# Nanobody substitutions at the interface with PQQ biosynthesis protein D

The target was bacterial pyrroloquinoline quinone (coenzyme PQQ) biosynthesis protein D: MTASTQDLARPTLHRTFRLQWEASQQSWVLLYPEGMVTLNDSAAAILQRCDGSHTLDMLIDDLQAAFGVQGIAPEVHAFVKHAIERGWLV

The starting nanobody, numbered sequentially rather than by an antibody scheme, was: EVQLVESGGGLVQPGGSLTLSCAASGSVSPLNDMAWYRQAPGKKRELVAGISFVGRTKYADSVKGRFTISRDNAKNSVYLQMNSLRAEDTAVYYCAVLEIITQRPSHWGQGTLVTVSS

Predicted starting complex, target first:
Amino acid sequence: MTASTQDLARPTLHRTFRLQWEASQQSWVLLYPEGMVTLNDSAAAILQRCDGSHTLDMLIDDLQAAFGVQGIAPEVHAFVKHAIERGWLV
Amino acid sequence: EVQLVESGGGLVQPGGSLTLSCAASGSVSPLNDMAWYRQAPGKKRELVAGISFVGRTKYADSVKGRFTISRDNAKNSVYLQMNSLRAEDTAVYYCAVLEIITQRPSHWGQGTLVTVSS
């Protein structure tokens, strides 16, 4: 398999994880078979859009429009890189 | 580069009030949670209050009902309103920016001293 296809990297939450609002903690959590990770609002907002339908550029634009913020691209790229390293995204 | 500058500390009588401010400079993203920590002499630094980019707040049990955290993303600033101050609130208060994925402080201010004198 050649790597000649230009990447539209459309990060997708790995199927072993589920995003869920946890009312007892008043936070989003990332559930997996052995436990859970408590997420802050920014991590949850990014991961909710990691459904295979967004490139990083589309995801960044969507977040900026939805929350009225600007200049988030570096933080989104850093988060996604770390999330891939942790095995959360494919 | 991120720099955090706290202000508003000082000497106050029990029952009094202070407002702490933290101005962030550099490339602090609005996505990062921000928090206030404090450290009393001989104790570990502890979380006082945190606030997310959408304004959701969390408080240490010892300050609930007395302290209010707020943030102004346009000014890149975070505030801590401290009311009904007690002697045990005496500490150096630190502003922090938290990493999105780990929620650990990545940057600290220099701290501002709050002394509540009985």

All structures and binding effects described here were computed, and none was tested in the laboratory.

## CDR2 beside target F67 and CDR3 beside target N40

The first step changed F to Y at position 53, in the nanobody's CDR2, and predicted affinity stayed about the same. The tyrosine hydrogen-bonded to the backbone of target F67 and reached V69, but gave up contact with target D41 and S42. The trade may have balanced out, and the start remained the parent sequence.

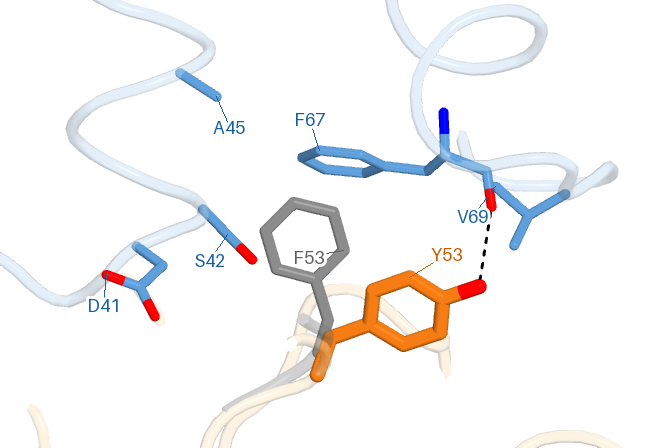
F to Y at position 53, with the old side chain gray, the new one orange, and target residues including D41, F67 and V69 blue. The close-ups each come from a single predicted structure, whose polar contacts are dashed; the discussion ignores those that don't recur across predictions.

Next came V to I at position 54 in CDR2 and Q to L at position 103 in CDR3, which together gave higher predicted affinity. I54 lay against target D41 and F67 as valine had, while L103 kept target N40 and added T38. Extra nonpolar surface at either site could have helped. Both substitutions entered the parent sequence.

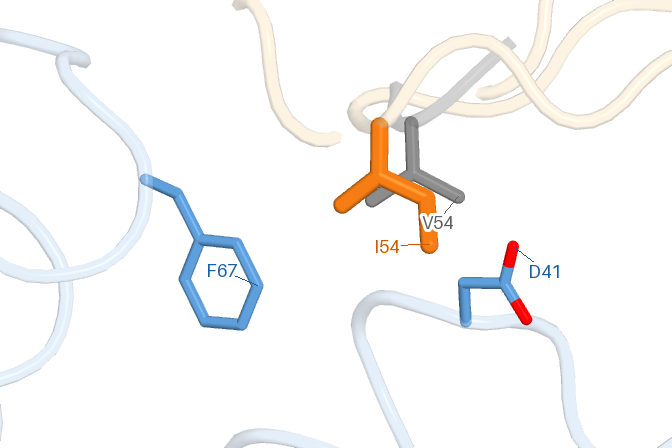
V to I at position 54, beside target D41 and F67.

Within CDR3, I to V at position 100 and T to N at position 102 raised predicted affinity, and both were carried forward. The smaller V100 left target A43 and E75, stayed on F79 and formed a backbone-to-backbone hydrogen bond with N40. Where threonine had only grazed target R86, N102 bonded to the backbone of target T38. This step alone could not show which substitution mattered.

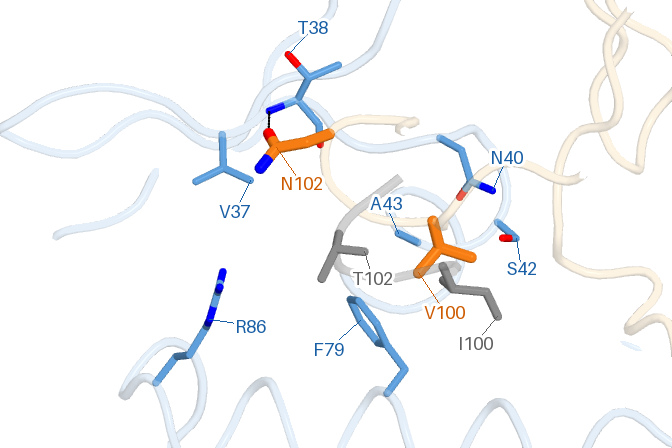
I to V at position 100 and T to N at position 102, with target T38, N40, F79 and R86.

With S to T at position 29 in CDR1 and N to Y at position 102, predicted affinity was much lower. T29 kept target E75 and added I72. Y102 lost the bonds to target T38, and binder L31 and V100 lost theirs to target N40. Either the bulky ring or the branched threonine may have fitted poorly, and neither was kept.

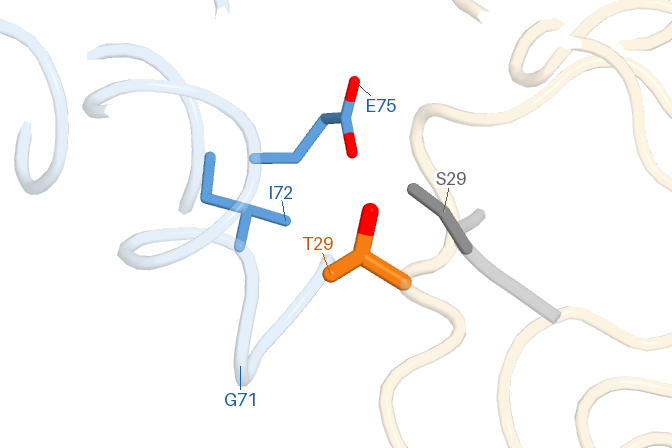
S to T at position 29, near target I72 and E75.

## Around the target segment from T38 to D41

Changing R to L at position 56 in CDR2 lowered predicted affinity sharply. Arginine had formed a salt bridge with target D41, rested on W21 and hydrogen-bonded to the backbone of Q26. Leucine merely touched D41, and binder S52 also lost its hold on that aspartate. A long, positively charged side chain appeared to organize this patch.

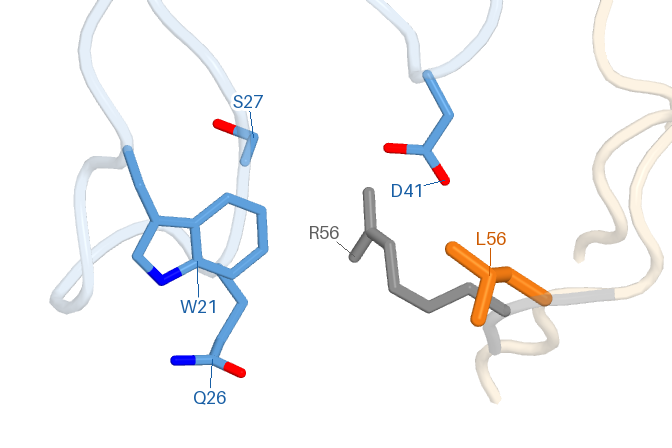
R to L at position 56, with target W21, Q26 and D41.

Reverting N to T at position 102 left predicted affinity essentially unchanged, so the parent sequence kept N102. The bonds to target T38 disappeared, as did those from binder L31 and V100 to target N40, while contacts with target V69, E75 and H82 returned. Those hydrogen bonds therefore seemed replaceable, and valine at position 100 was the likelier source of the earlier gain.

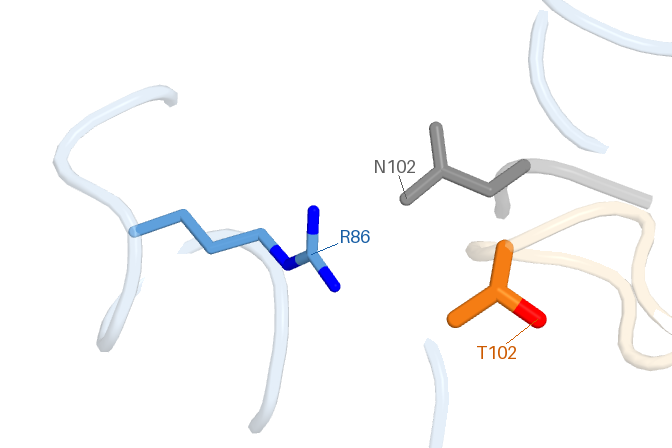
N to T at position 102 near target R86, with the old binder laid onto the new pose.

The following step paired D to Y at position 33 in CDR1 with I to F at position 101 in CDR3, and predicted affinity fell a long way. Y33 traded a hydrogen bond to target N40 for one to the backbone of D41. F101 added target H82, A83 and R86 to isoleucine's F79 and W88. However, the nanobody shifted and its R56 left target W21, suggesting that making room for the rings cost more than their contacts offered.

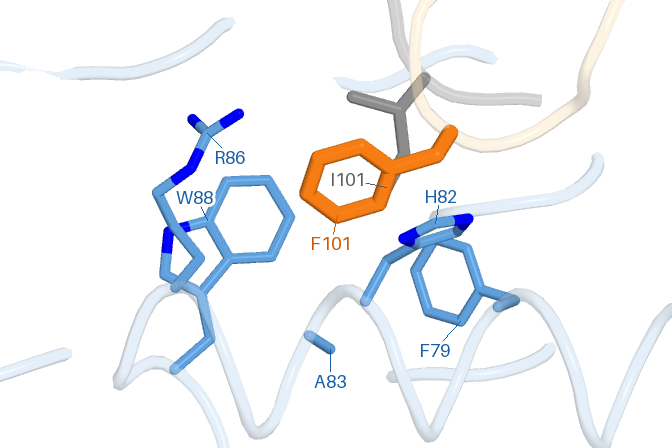
I to F at position 101 among target F79, H82, R86 and W88, with the old binder laid onto the new pose.

D to T at position 33, together with V to P at position 100, also gave much lower predicted affinity. Both residues still hydrogen-bonded to target N40 but no longer nestled against it, and proline lacked valine's contact with target F79. Binder L31 also lost target I72 and its bond to S42. Looser packing was a plausible cause, though neither substitution could be singled out.

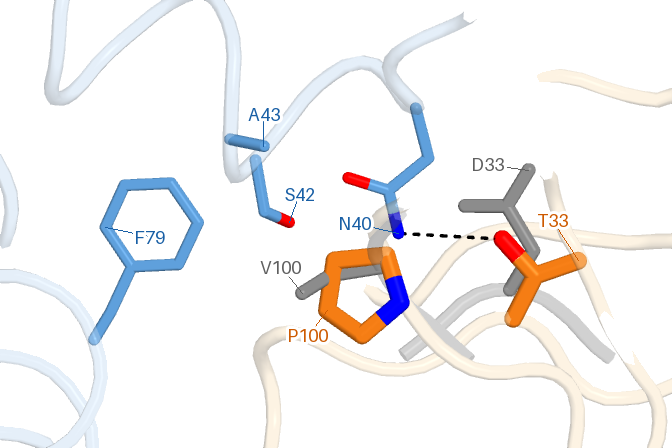
V to P at position 100 and D to T at position 33, with target N40, A43 and F79.

When N to S at position 32 in CDR1 accompanied R to Q at position 56, predicted affinity dropped steeply. Position 32 hardly met target N40 in either form. The neutral Q56 touched target D41 without a salt bridge and lost W21 and Q26. The resemblance to the leucine variant suggested that polarity could not substitute for arginine's charge and reach.

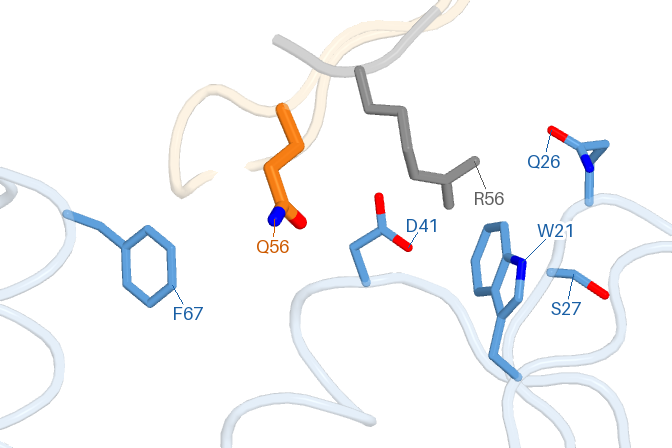
R to Q at position 56, with target W21, Q26 and D41.

## CDR1 and its neighbors along the target helix from I72 to F79

Substituting P to A at position 30 in CDR1 made predicted affinity lower. Proline had sat against target I72, whereas alanine met V69. Binder L31 and V100 lost their bonds to target N40, but that loss had been tolerated with T102. Proline restricts backbone rotation, so its rigidity may have helped to shape the loop.

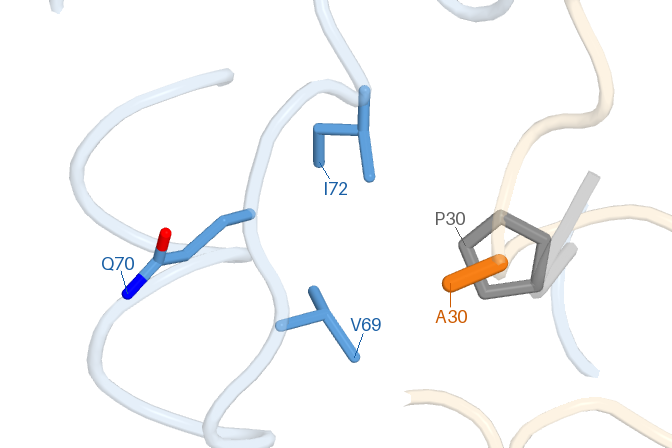
P to A at position 30, near target V69 and I72.

The combination of L to I at position 31 and F to R at position 53 produced far lower predicted affinity. I31 retained its backbone bonds to target N40 and S42 but lost I72. R53 left target D41 and S42 and lay against F67 and V69, putting a charge beside nonpolar side chains. Either change could have been costly.

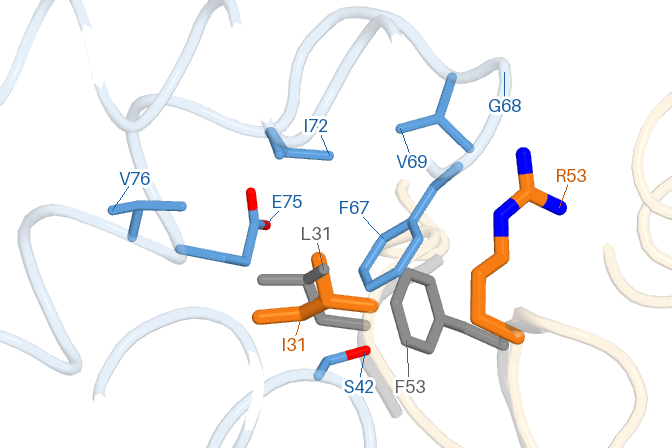
L to I at position 31 and F to R at position 53, with target S42, F67, V69 and I72.

After S to R at position 29 and R to Y at position 56, predicted affinity was again much lower. R29 turned serine's contact with target E75 into a salt bridge. Y56 lost the salt bridge to target D41 along with the W21 and Q26 contacts. An ion pair elsewhere apparently could not make up for that network.

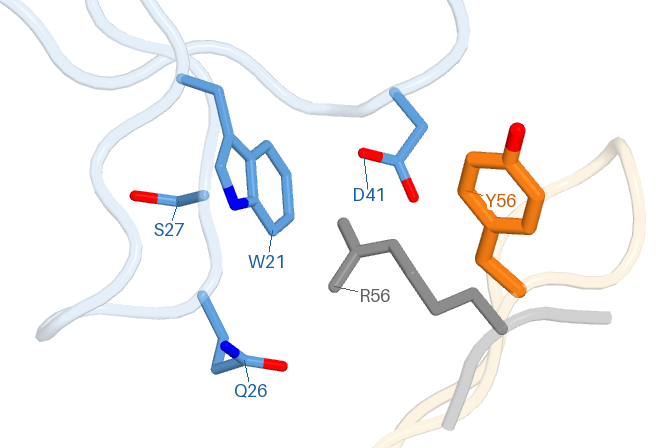
R to Y at position 56, with target W21, Q26 and D41.

In CDR3, V to L at position 100 with L to H at position 103 lowered predicted affinity. H103 kept leucine's contacts and added hydrogen bonds to the backbone of target T38 and N40. L100 reached target S42 and E75 but lost its bond to N40, as did binder L31 and D33. A poorer fit for the larger residue would agree with valine's apparent edge over isoleucine, although histidine may have contributed.

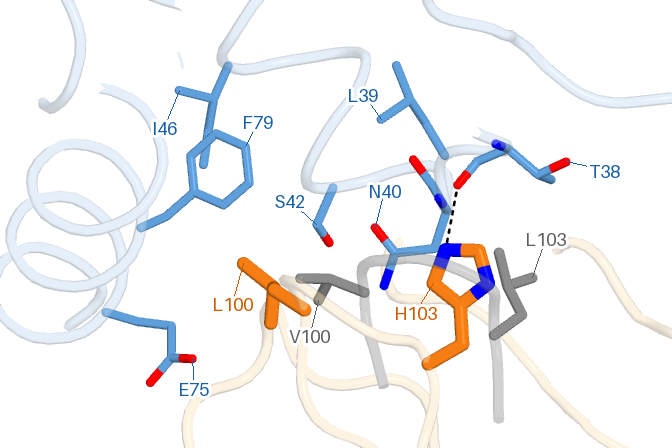
V to L at position 100 and L to H at position 103, with target T38, N40, E75 and F79.

## Between target N40 and the patch at F67 and V69

F to I at position 53 gave higher predicted affinity and joined the parent sequence. Isoleucine left target D41 and S42, kept F67 and gained V69. A compact nonpolar side chain plausibly suited this hydrophobic patch. Tyrosine and arginine had touched the same residues, however, so the contacts alone did not explain the gain.

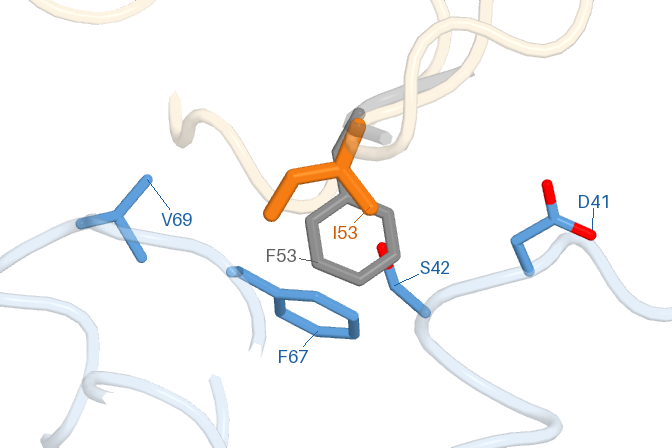
F to I at position 53, with target D41, S42, F67 and V69.

On that background, D to Q at position 33 and R to M at position 56 sent predicted affinity far lower. The variant could not be placed reliably on the target, so its contacts were unknown. The replaced residues had bonded to target N40 and D41, respectively, and uncharged methionine cannot form a salt bridge.

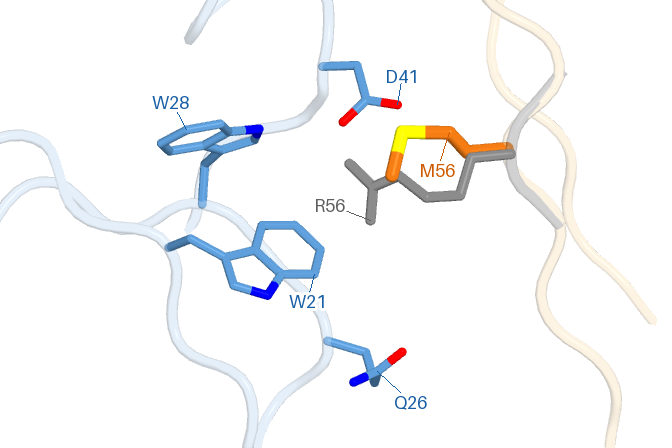
R to M at position 56 near target W21, Q26 and D41, with the variant laid onto the earlier design's pose.

Another step combined D to L at position 33 with I to V at position 53, and predicted affinity was much lower. Again, no dependable binding arrangement emerged. Leucine lacks a polar side chain to bond with target N40, and valine offers less surface to target F67 and V69, but both explanations remained conjecture.

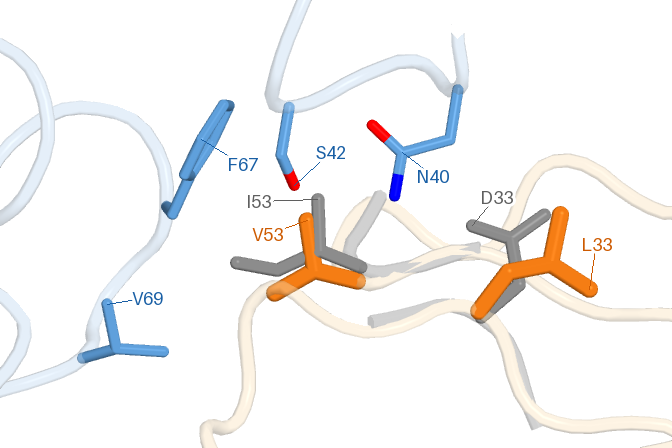
I to V at position 53 and D to L at position 33, with target N40, F67 and V69.

With L to Y at position 31, predicted affinity was lower than for the parent sequence. The backbone bonds to target N40 and S42 survived, but the ring met target I46 and lost leucine's contacts with F67 and I72. Leucine's shape seemed the better match for this site.

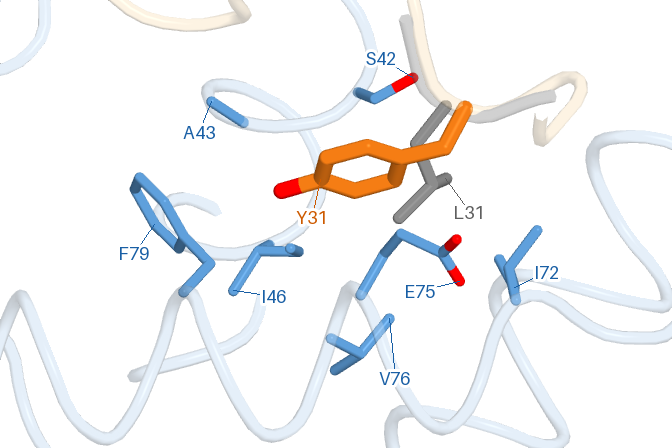
L to Y at position 31, among target S42, I46, I72 and E75.

## The interface as a whole

The highest-ranked variant in the series was: EVQLVESGGGLVQPGGSLTLSCAASGSVSPLNDMAWYRQAPGKKRELVAGISIIGRTKYADSVKGRFTISRDNAKNSVYLQMNSLRAEDTAVYYCAVLEVINLRPSHWGQGTLVTVSS

It carried F to I at position 53, V to I at position 54, I to V at position 100, T to N at position 102 and Q to L at position 103. Its predicted affinity was far higher than that of the start, and its interface was modeled with confidence.

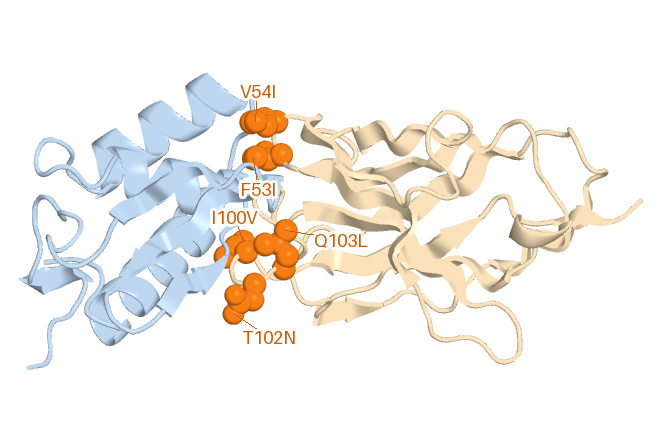
The whole final complex, with the target pale blue, the binder pale orange and side chains that differ from the start as orange spheres.

The predictions favored a polar center flanked by closely fitting nonpolar side chains. At the center, binder R56 and S52 held target D41, while binder D33 and the backbones of L31 and V100 bonded to target N40. Arginine at position 56 had the clearest support. Every variant lacking D33 also ranked far lower, though each carried a second substitution.

Around that center, the models preferred binder P30, L31 and I53 against target F67, V69 and I72, and a small valine at position 100 beside target F79. Binder I54 and L103 were favored as a pair, I101 covered target F79 and W88, and position 102 accepted asparagine or threonine. The predictions argued against removing the charge at position 56 or the proline at 30, and against tyrosine at 31. More tentatively, they disfavored large rings at 33, 101 and 102 and a charge at 53. Additional hydrogen bonds or contacts did not by themselves ensure higher predicted affinity.